# Binding the strands and loops of FlbD

A protein surface made of strands and loops poses a mixed chemical problem. Its hydrocarbon groups favor being covered, while its charges and exposed backbone need hydrogen-bond partners if a binder displaces their water. Here an 82-residue helical minibinder meets such a site on the flagellar protein FlbD from Micrococcaceae, whose sequence may represent just one domain. All structures, and all verdicts on whether a change strengthens, weakens or preserves binding, are computed rather than measured.

Target sequence: MIVVTTLNGRPAAVNAELVERIHENPDTTLVLVDGKRLVVRESMAEVIALVDQAKARVLRLAAHSPEGSLPEDSSPKDCSLPEPHSGERAPGEPDPTASDAEKIGR

Starting binder: PLKYLKNLSSEIYYFFKELAKIAGLEGAESIEDILRLFIKNAKNPERTFDILSKDIYGEEYDKHSDIIKEAREIFKAVIKNQ

In silico complex, binder last:
Amino acid sequence: MIVVTTLNGRPAAVNAELVERIHENPDTTLVLVDGKRLVVRESMAEVIALVDQAKARVLRLAAHSPEGSLPEDSSPKDCSLPEPHSGERAPGEPDPTASDAEKIGR
Amino acid sequence: PLKYLKNLSSEIYYFFKELAKIAGLEGAESIEDILRLFIKNAKNPERTFDILSKDIYGEEYDKHSDIIKEAREIFKAVIKNQ
């Protein structure tokens, strides 16, 4: 999303992905993919910069979010770590039936 | 109030309401208010008015030439009374 300023000075949020074309003569008009138009106070260069900055913010957030950057960092390797629970399979349990271990112990 | 803003046809009201939508001026109370805000805030009100006239009607622009001409005269009258 980007925030632009309409001619009456009020903010309007526009989905940058829906902006199909930008015209500047010298007033800037956004043409949306559905054919709707909006005149804005920003220049064409300013709208382009806003779109680019919005993309950069999303990429930066993804790089700083542990879950967003690499969900695989919650990786199976941590899951294999639980073999330290191998202590729970304490010795003396070669026998599958001994699983009564009671559940216990290893 | 301007004399040109009296007894406007429904087609002229439609044109200026569509202009207001594109310009983000829908909160204005009257056609005069729409035009004064547009003229005050646009960088080139006359050129932008002509561009939006084409945008409002698209392929039907030529069929509405009389309406657009009348709306343009009203617009220019508001400019003179700024």
């Amino acid at each position: 999303m980007i925030v632009v300023t309409t001619l009456n000075g009020r903010p309007a949020a526009v989905n940058a992905e829906l902006v199909e074309r930008i015209h500047e003569n010298p007033d800037t008009t956004l043409v949306l993919v559905d054919g709707k138009r909006l005149v804005v106070r920003e220049s064409m260069a300013e709208v382009i910069a806003l779109v680019d900055q919005a993309k950069a913010r999303v990429l930066r957030l993804a790089a700083h979010s542990p879950e967003g950057s690499l969900p695989e960092d919650s990786s199976p390797k941590d899951c294999s770590l639980p073999e330290p629970h191998s202590g729970e399979r304490a010795p003396g349990e070669p026998d599958p039936t001994a699983s009564d271990a009671e559940k216990i112990g290893r | 109030p301007l004399k040109y803003l009296k007894n406007l046809s429904s087609e002229i009201y439609y044109f200026f309401k569509e202009l207001a939508k594109i310009a983000g001026l829908e909160g204005a109370e009257s056609i005069e208010d729409i035009l004064r805000l547009f003229i005050k805030n646009a960088k080139n009100p006359e050129r932008t008015f002509d561009i939006l006239s084409k945008d409002i009607y698209g392929e039907e622009y030529d069929k509405h030439s009389d309406i657009i001409k009348e709306a343009r005269e009203i617009f220019k009258a508001v400019i003179k009374n700024q």

At the outset, the binder's helix 1 lies against target R37 and V39, and the following loop and helix 2 meet target L7 and N8. The next loop and helix 3 follow target N25, P26 and D27 and return to R37. Every change is made in the binder, on the running best, which is initially the starting design.

## The end of helix 1 and its neighbors

What does G24F + K43H do to the starting design? Predicted affinity falls sharply, and no reliable bound structure emerges. G24, in the loop after helix 1, only grazes target T6, N8 and L38, while K43, in the loop after helix 2, rests against target P26 and D27. Glycine allows tight turns and needs little room, so phenylalanine may strain or crowd this corner, though histidine could also contribute.

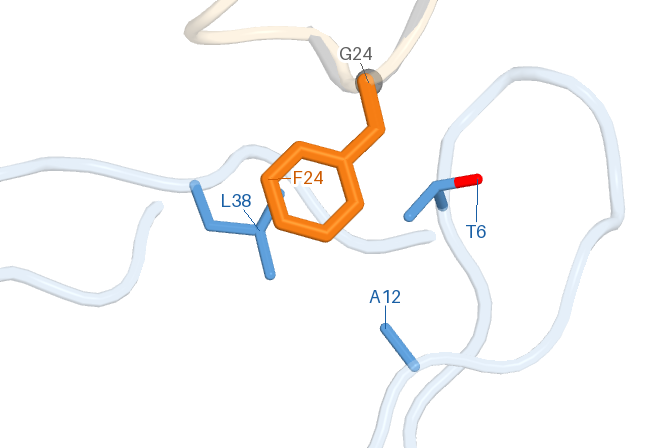
G24F is laid onto the earlier design's pose near target T6, A12 and L38, with the old side chain gray, the new one orange and target residues blue, as in every close-up. Each close-up shows one of several predicted models, with close polar atoms joined by dashes; a bond that most other predictions lack is treated as absent in the text.

How does G24Q + T48Y fare? It is expected to hurt greatly, leaving the binder's placement uncertain. Glutamine again puts a side chain where glycine had none. On helix 3, T48 sits against target D27 and hydrogen-bonds to it, and tyrosine's hydroxyl, at the end of a large ring, probably cannot do the same job. Either change could be responsible.

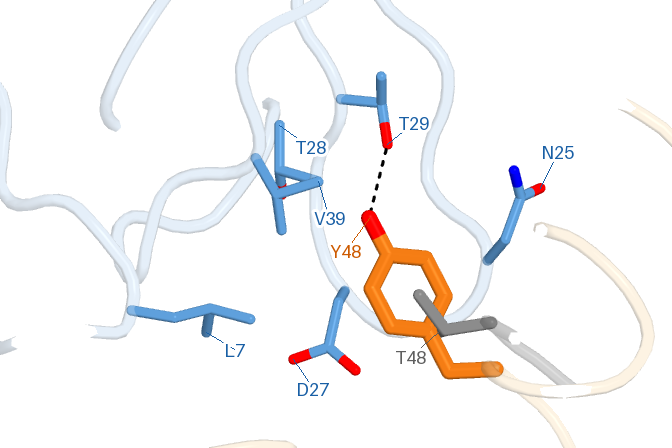
T48Y is shown with target L7, N25, D27, T28, T29 and V39.

What follows from I22V + L25Q? The pair is computed to be highly unfavorable, with no convincing complex. I22 on helix 1 leans on target R37 and makes a backbone hydrogen bond with target V39, while loop residue L25 covers target L7 and N8. Shortening one side chain and making the other polar plausibly weakens the nonpolar packing around that bond.

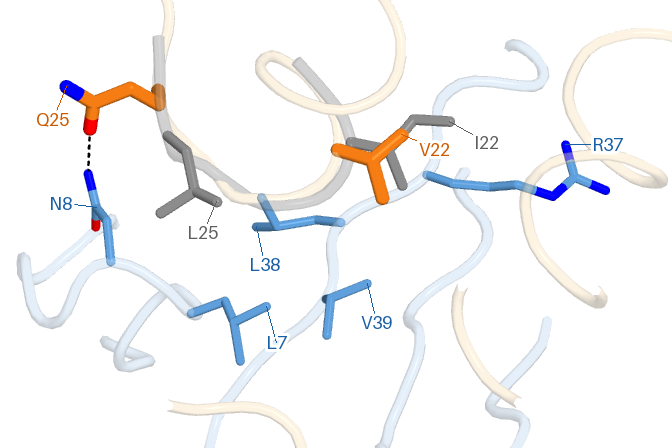
I22V + L25Q is shown with target L7, N8, R37, L38 and V39.

What is the effect of A23L + L52I? Predicted affinity rises, and this design becomes the running best. At the end of helix 1, A23 only brushes target T6, L7 and V39, whereas leucine settles against V39. Meanwhile position 52 on helix 3 draws back from V39 to a glancing contact. Leucine may cover that nonpolar side chain better from its new direction, but the two changes are not separated.

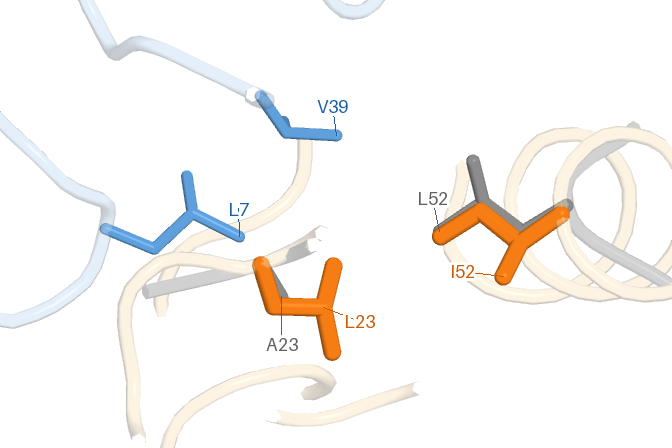
A23L + L52I is shown with target L7 and V39.

How does the binder respond to K21M + F38R? Predicted affinity drops steeply, and the docking becomes unreliable. K21 on helix 1 scarcely reaches target R37 and L38. F38 on helix 2 lies against target L7 in the starting design, so arginine brings a charge to a nonpolar spot and may also disturb the binder's core. That seems the likelier cause, though it is unproven.

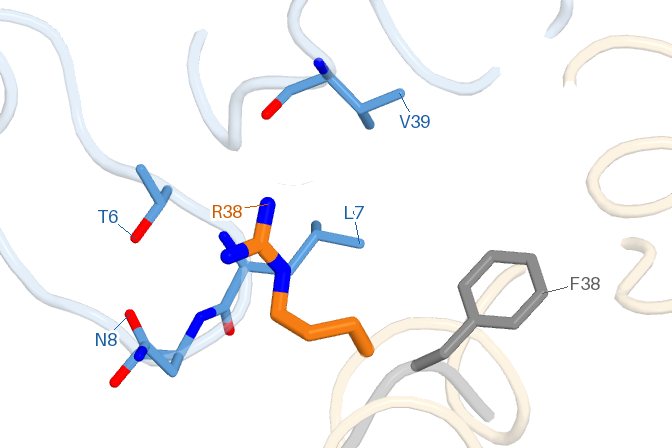
F38R is laid onto the earlier design's pose beside target T6, L7, N8 and V39.

## Helices 2 and 3

What comes of L37I + D55A? It is expected to help, and both changes join the running best. On helix 2, L37 has no lasting target contact, but isoleucine reaches target N8. On helix 3, alanine still touches target R37 while giving up the salt bridge made by D55. Binder L25 also loses contact with target L7. The new packing may outweigh these losses, since exposed salt bridges often contribute little in competition with water.

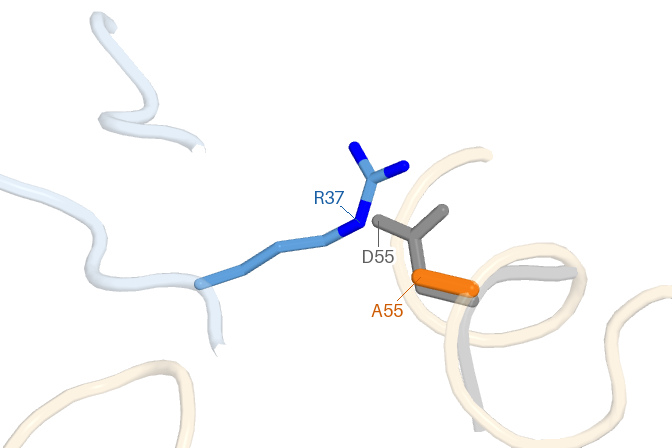
D55A is shown with target R37.

Where does I37M + K43V lead? Predicted affinity falls. Methionine keeps the contact with target N8. Valine, like lysine, touches target P26 and hydrogen-bonds through its backbone to target D27, and it also packs against D27. The contacts do not explain the loss, although removing a positive charge near an aspartate or making position 37 more flexible could carry a cost.

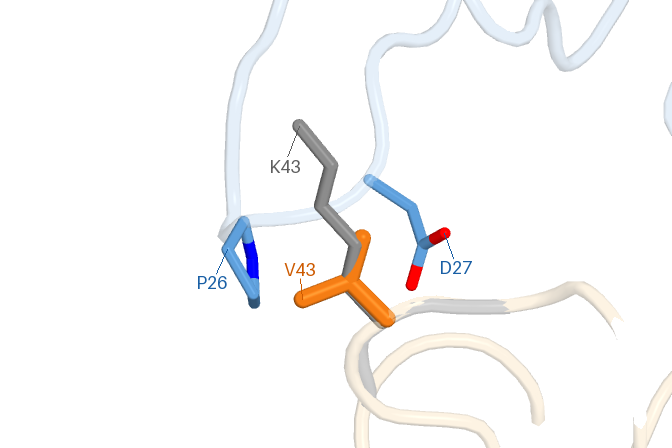
K43V is shown with target P26 and D27.

And I37F + I51L? This design is computed to be strongly unfavorable. Phenylalanine still meets target N8, and leucine on helix 3 meets target N25 just as I51 does. With the same partners before and after, the contacts offer no explanation. Side-chain shape may matter, since both changes remove a branch close to the backbone.

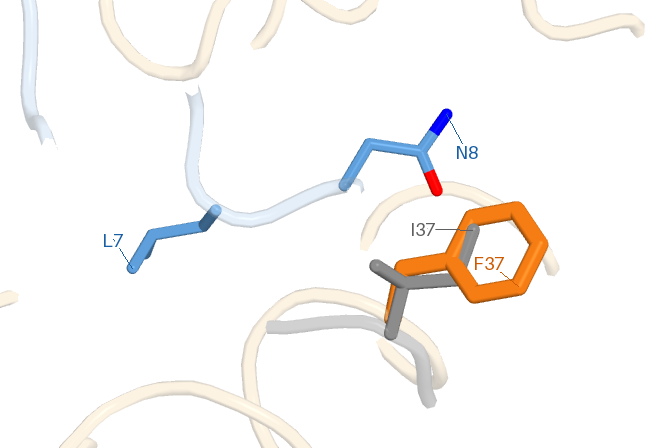
I37F is shown with target L7 and N8.

What happens with A55D + E60D? Predicted affinity stays about the same, and the running best is retained. D55 restores the salt bridge to target R37, while loop position 60 makes no steady target contact with either acid. Unless the changes cancel, the bridge is worth little here. This suggests that the earlier gain owes more to L37I than to D55A.

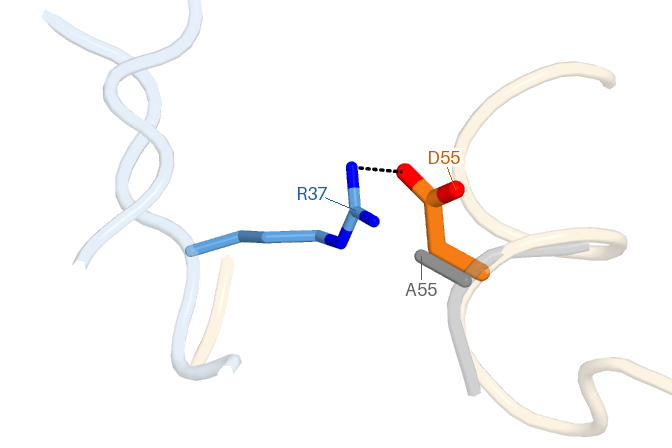
A55D is shown with target R37.

## Facing the target's strands

How does L23I + K43I compare with the running best? It is expected to hurt. Position 23 trades its contact with target V39 for packing against target L7 and a backbone hydrogen bond with target N8. Binder F38 gains contact with L7, but binder N41 loses its hydrogen bond to the L7 backbone. I43 behaves much as valine did. The shift around L7 may be costly, as may the loss of lysine's charge.

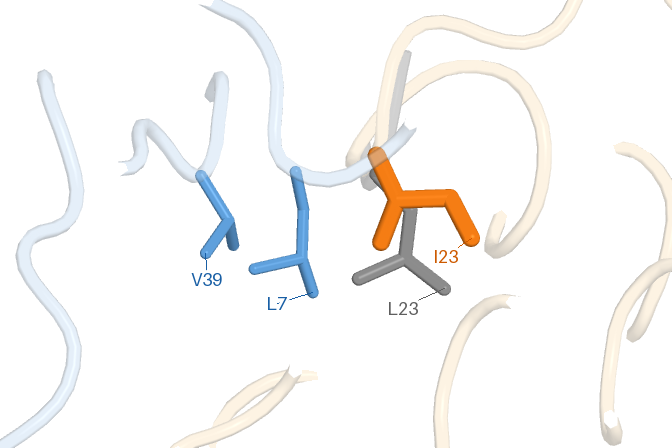
L23I is shown with target L7 and V39.

What about L23W + T48R? Predicted affinity falls a long way, and no trustworthy binding arrangement is found. L23 rests on target V39 and T48 hydrogen-bonds to target D27, and both replacements are much larger. Arginine could in principle pair with aspartate, but a complementary charge helps only if it fits. Crowding at either position is a reasonable inference.

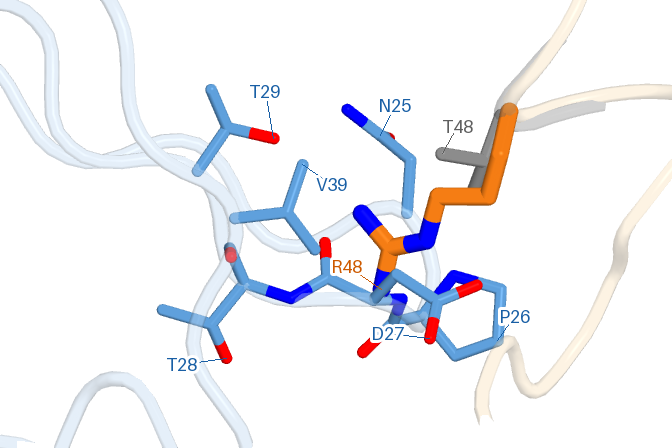
T48R is laid onto the earlier design's pose among target N25, P26, D27, T28, T29 and V39.

What does I34M + I51Y bring? The pair is computed to be favorable and is carried forward as the running best. Position 34 on helix 2 has no steady target contact before or after. Where I51 touches target N25, tyrosine spreads across target H23, T29 and R37 and hydrogen-bonds to R37. Binder R47 also switches from packing against N25 to hydrogen-bonding with it. A broad ring with a polar tip seems suited to this polar strand surface, though M34 may contribute within the binder.

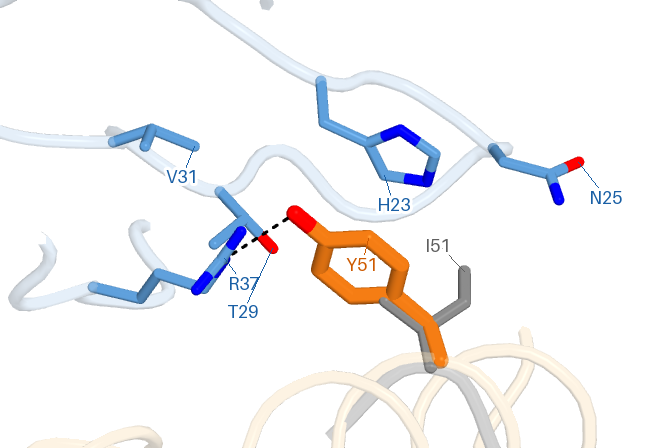
I51Y is shown with target H23, N25, T29, V31 and R37.

What is the result of A42H + Y51T? Predicted affinity plunges, and the complex cannot be modelled with confidence. Threonine keeps a hydroxyl but is probably too short to span target H23, T29 and R37 as tyrosine does. A42, in the loop after helix 2, lightly touches target L7 and D27, and histidine may be too bulky for the space between them.

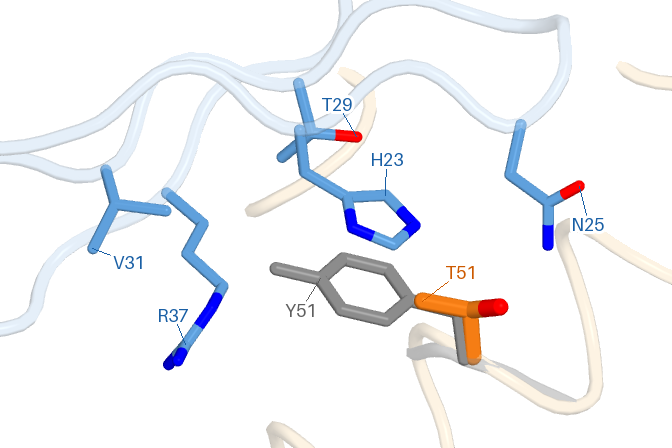
Y51T is laid onto the earlier design's pose with target H23, N25, T29, V31 and R37.

## Around target L7 and across to helix 3

How does N41D + I52S turn out? It is computed to be unfavorable. N41 on helix 2 hydrogen-bonds to target R41 and the target L7 backbone. Aspartate forms a salt bridge with R41 and still touches L7, but it lacks the amide donor and loses the backbone bond. Serine gives up the slight contact with target V39. Binder Y51 also loses its contact with target T29 and its bond to target R37, and binder R47 its bond to target N25. The new charge pair apparently cannot compensate.

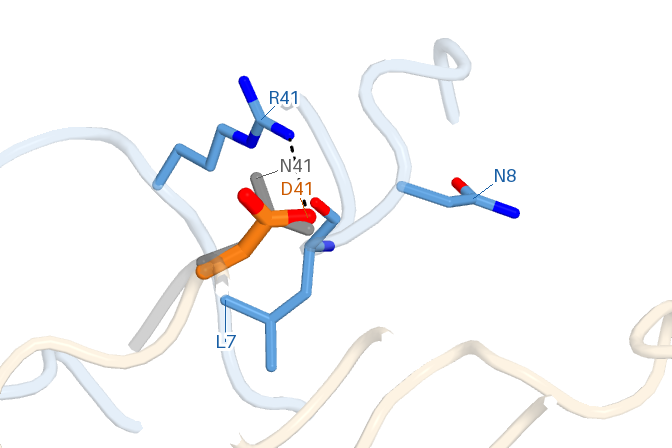
N41D is shown with target L7, N8 and R41.

What does L23I + Y51A do? It is expected to hurt badly. This time I23 stays against target V39, but A51 makes no lasting target contact, forfeiting tyrosine's packing and hydrogen bond. Binder F38 and K43 gain contacts with target L7 and D27, respectively. The missing ring is the most visible explanation, although L23I may share the cost.

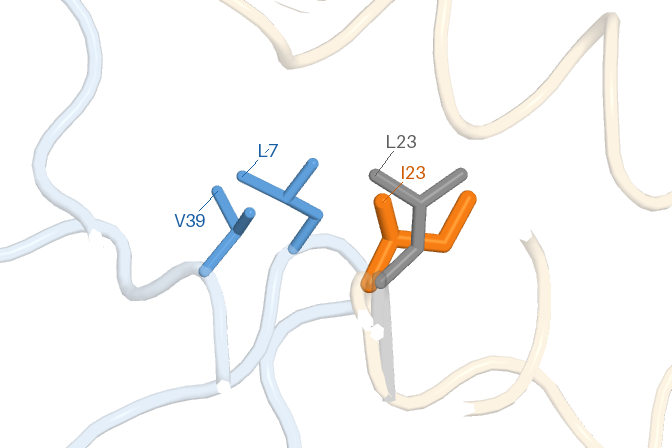
L23I is shown with target L7 and V39.

How is binding affected by L23K + I37L? Predicted affinity drops sharply, with no dependable bound structure. Lysine puts a charge where leucine covers the nonpolar target V39, and I37L undoes the change that brought contact with target N8. Since L37 is compatible with a modelled complex in earlier designs, the cost of burying lysine is the stronger suspect.

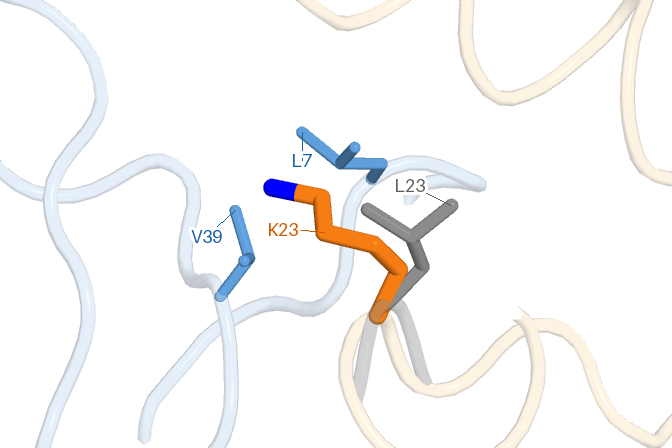
L23K is laid onto the earlier design's pose beside target L7 and V39.

What follows from A42L + Y51Q? The design is computed to be very unfavorable. L42 presses against target L7 and D27, and binder L23 and I37 also reach L7. However, Q51 merely skims target N25, binder R47 loses its hydrogen bond to N25, and binder T48 stops packing against D27. Glutamine seems a poor substitute for the ring, and leucine may push its neighbors out of place.

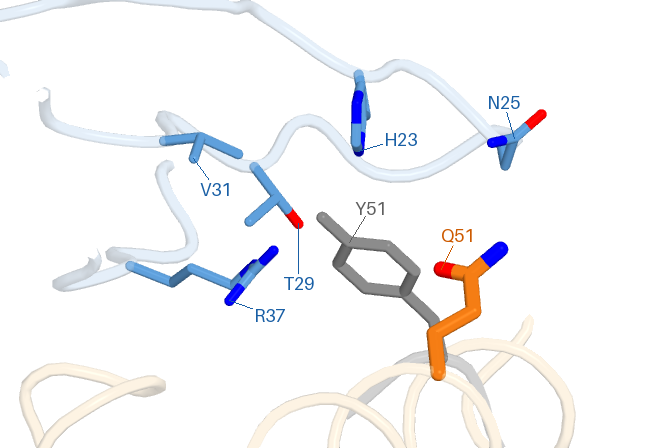
Y51Q is shown with target H23, N25, T29, V31 and R37.

What is the effect of L23I + A42I? Predicted affinity falls steeply. Both isoleucines gain contacts, with I23 meeting target L7 as well as V39, and I42 meeting target L7 and D27. Yet binder I37 leaves target N8, binder N41 loses its bond to the L7 backbone, and binder T48 no longer packs against D27. Added contact at the changed positions appears to disrupt the fit around them.

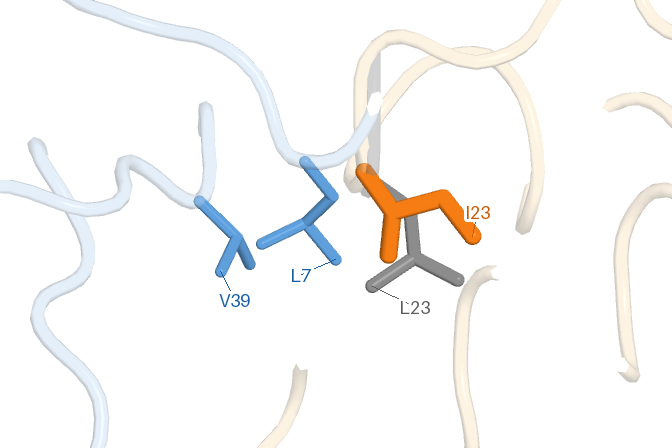
L23I is shown with target L7 and V39.

## The interface as a whole

The best design overall carries A23L + I34M + L37I + I51Y + L52I + D55A. Its predicted affinity is far above that of the starting design, and its interface is modelled with confidence.

Final binder: PLKYLKNLSSEIYYFFKELAKILGLEGAESIEDMLRIFIKNAKNPERTFDYISKAIYGEEYDKHSDIIKEAREIFKAVIKNQ

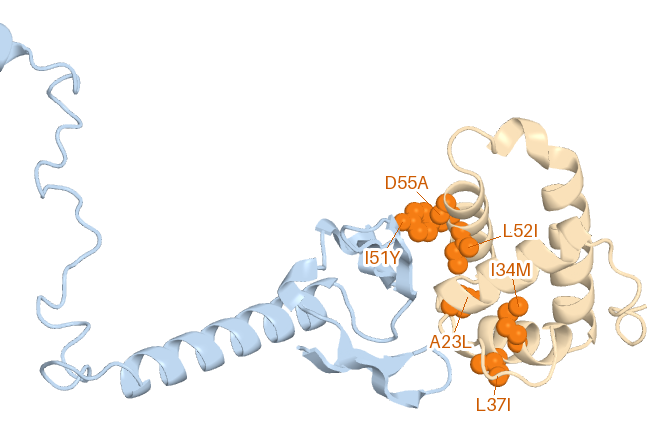
The whole final complex is shown with the target pale blue, the binder pale orange and the side chains that differ from the start as orange spheres.

Because every design pairs two changes, the preferences at single positions are inferences. The predictions favor aliphatic side chains along one side of the site: binder I22 against target R37, L23 against V39, L25 against L7 and N8, and I37 against N8. On helix 3 they favor tyrosine at position 51, whose ring covers the target's strands and whose hydroxyl can accept a hydrogen bond from target R37.

They also favor compact polar side chains, with binder N41 bonding to the target L7 backbone and T48 to target D27. Binder R47 bonds to target N25, while K43 and N44 hold target P26 and D27 through packing and backbone hydrogen bonds. A salt bridge from position 55 appears optional.

The predictions argue against added bulk at binder positions 24, 42 and 48, charge at 23 or 38, a nonpolar replacement for K43, and anything smaller in place of Y51. Above all, they favor filling space on the target's surface without disturbing the hydrogen bonds along its loops.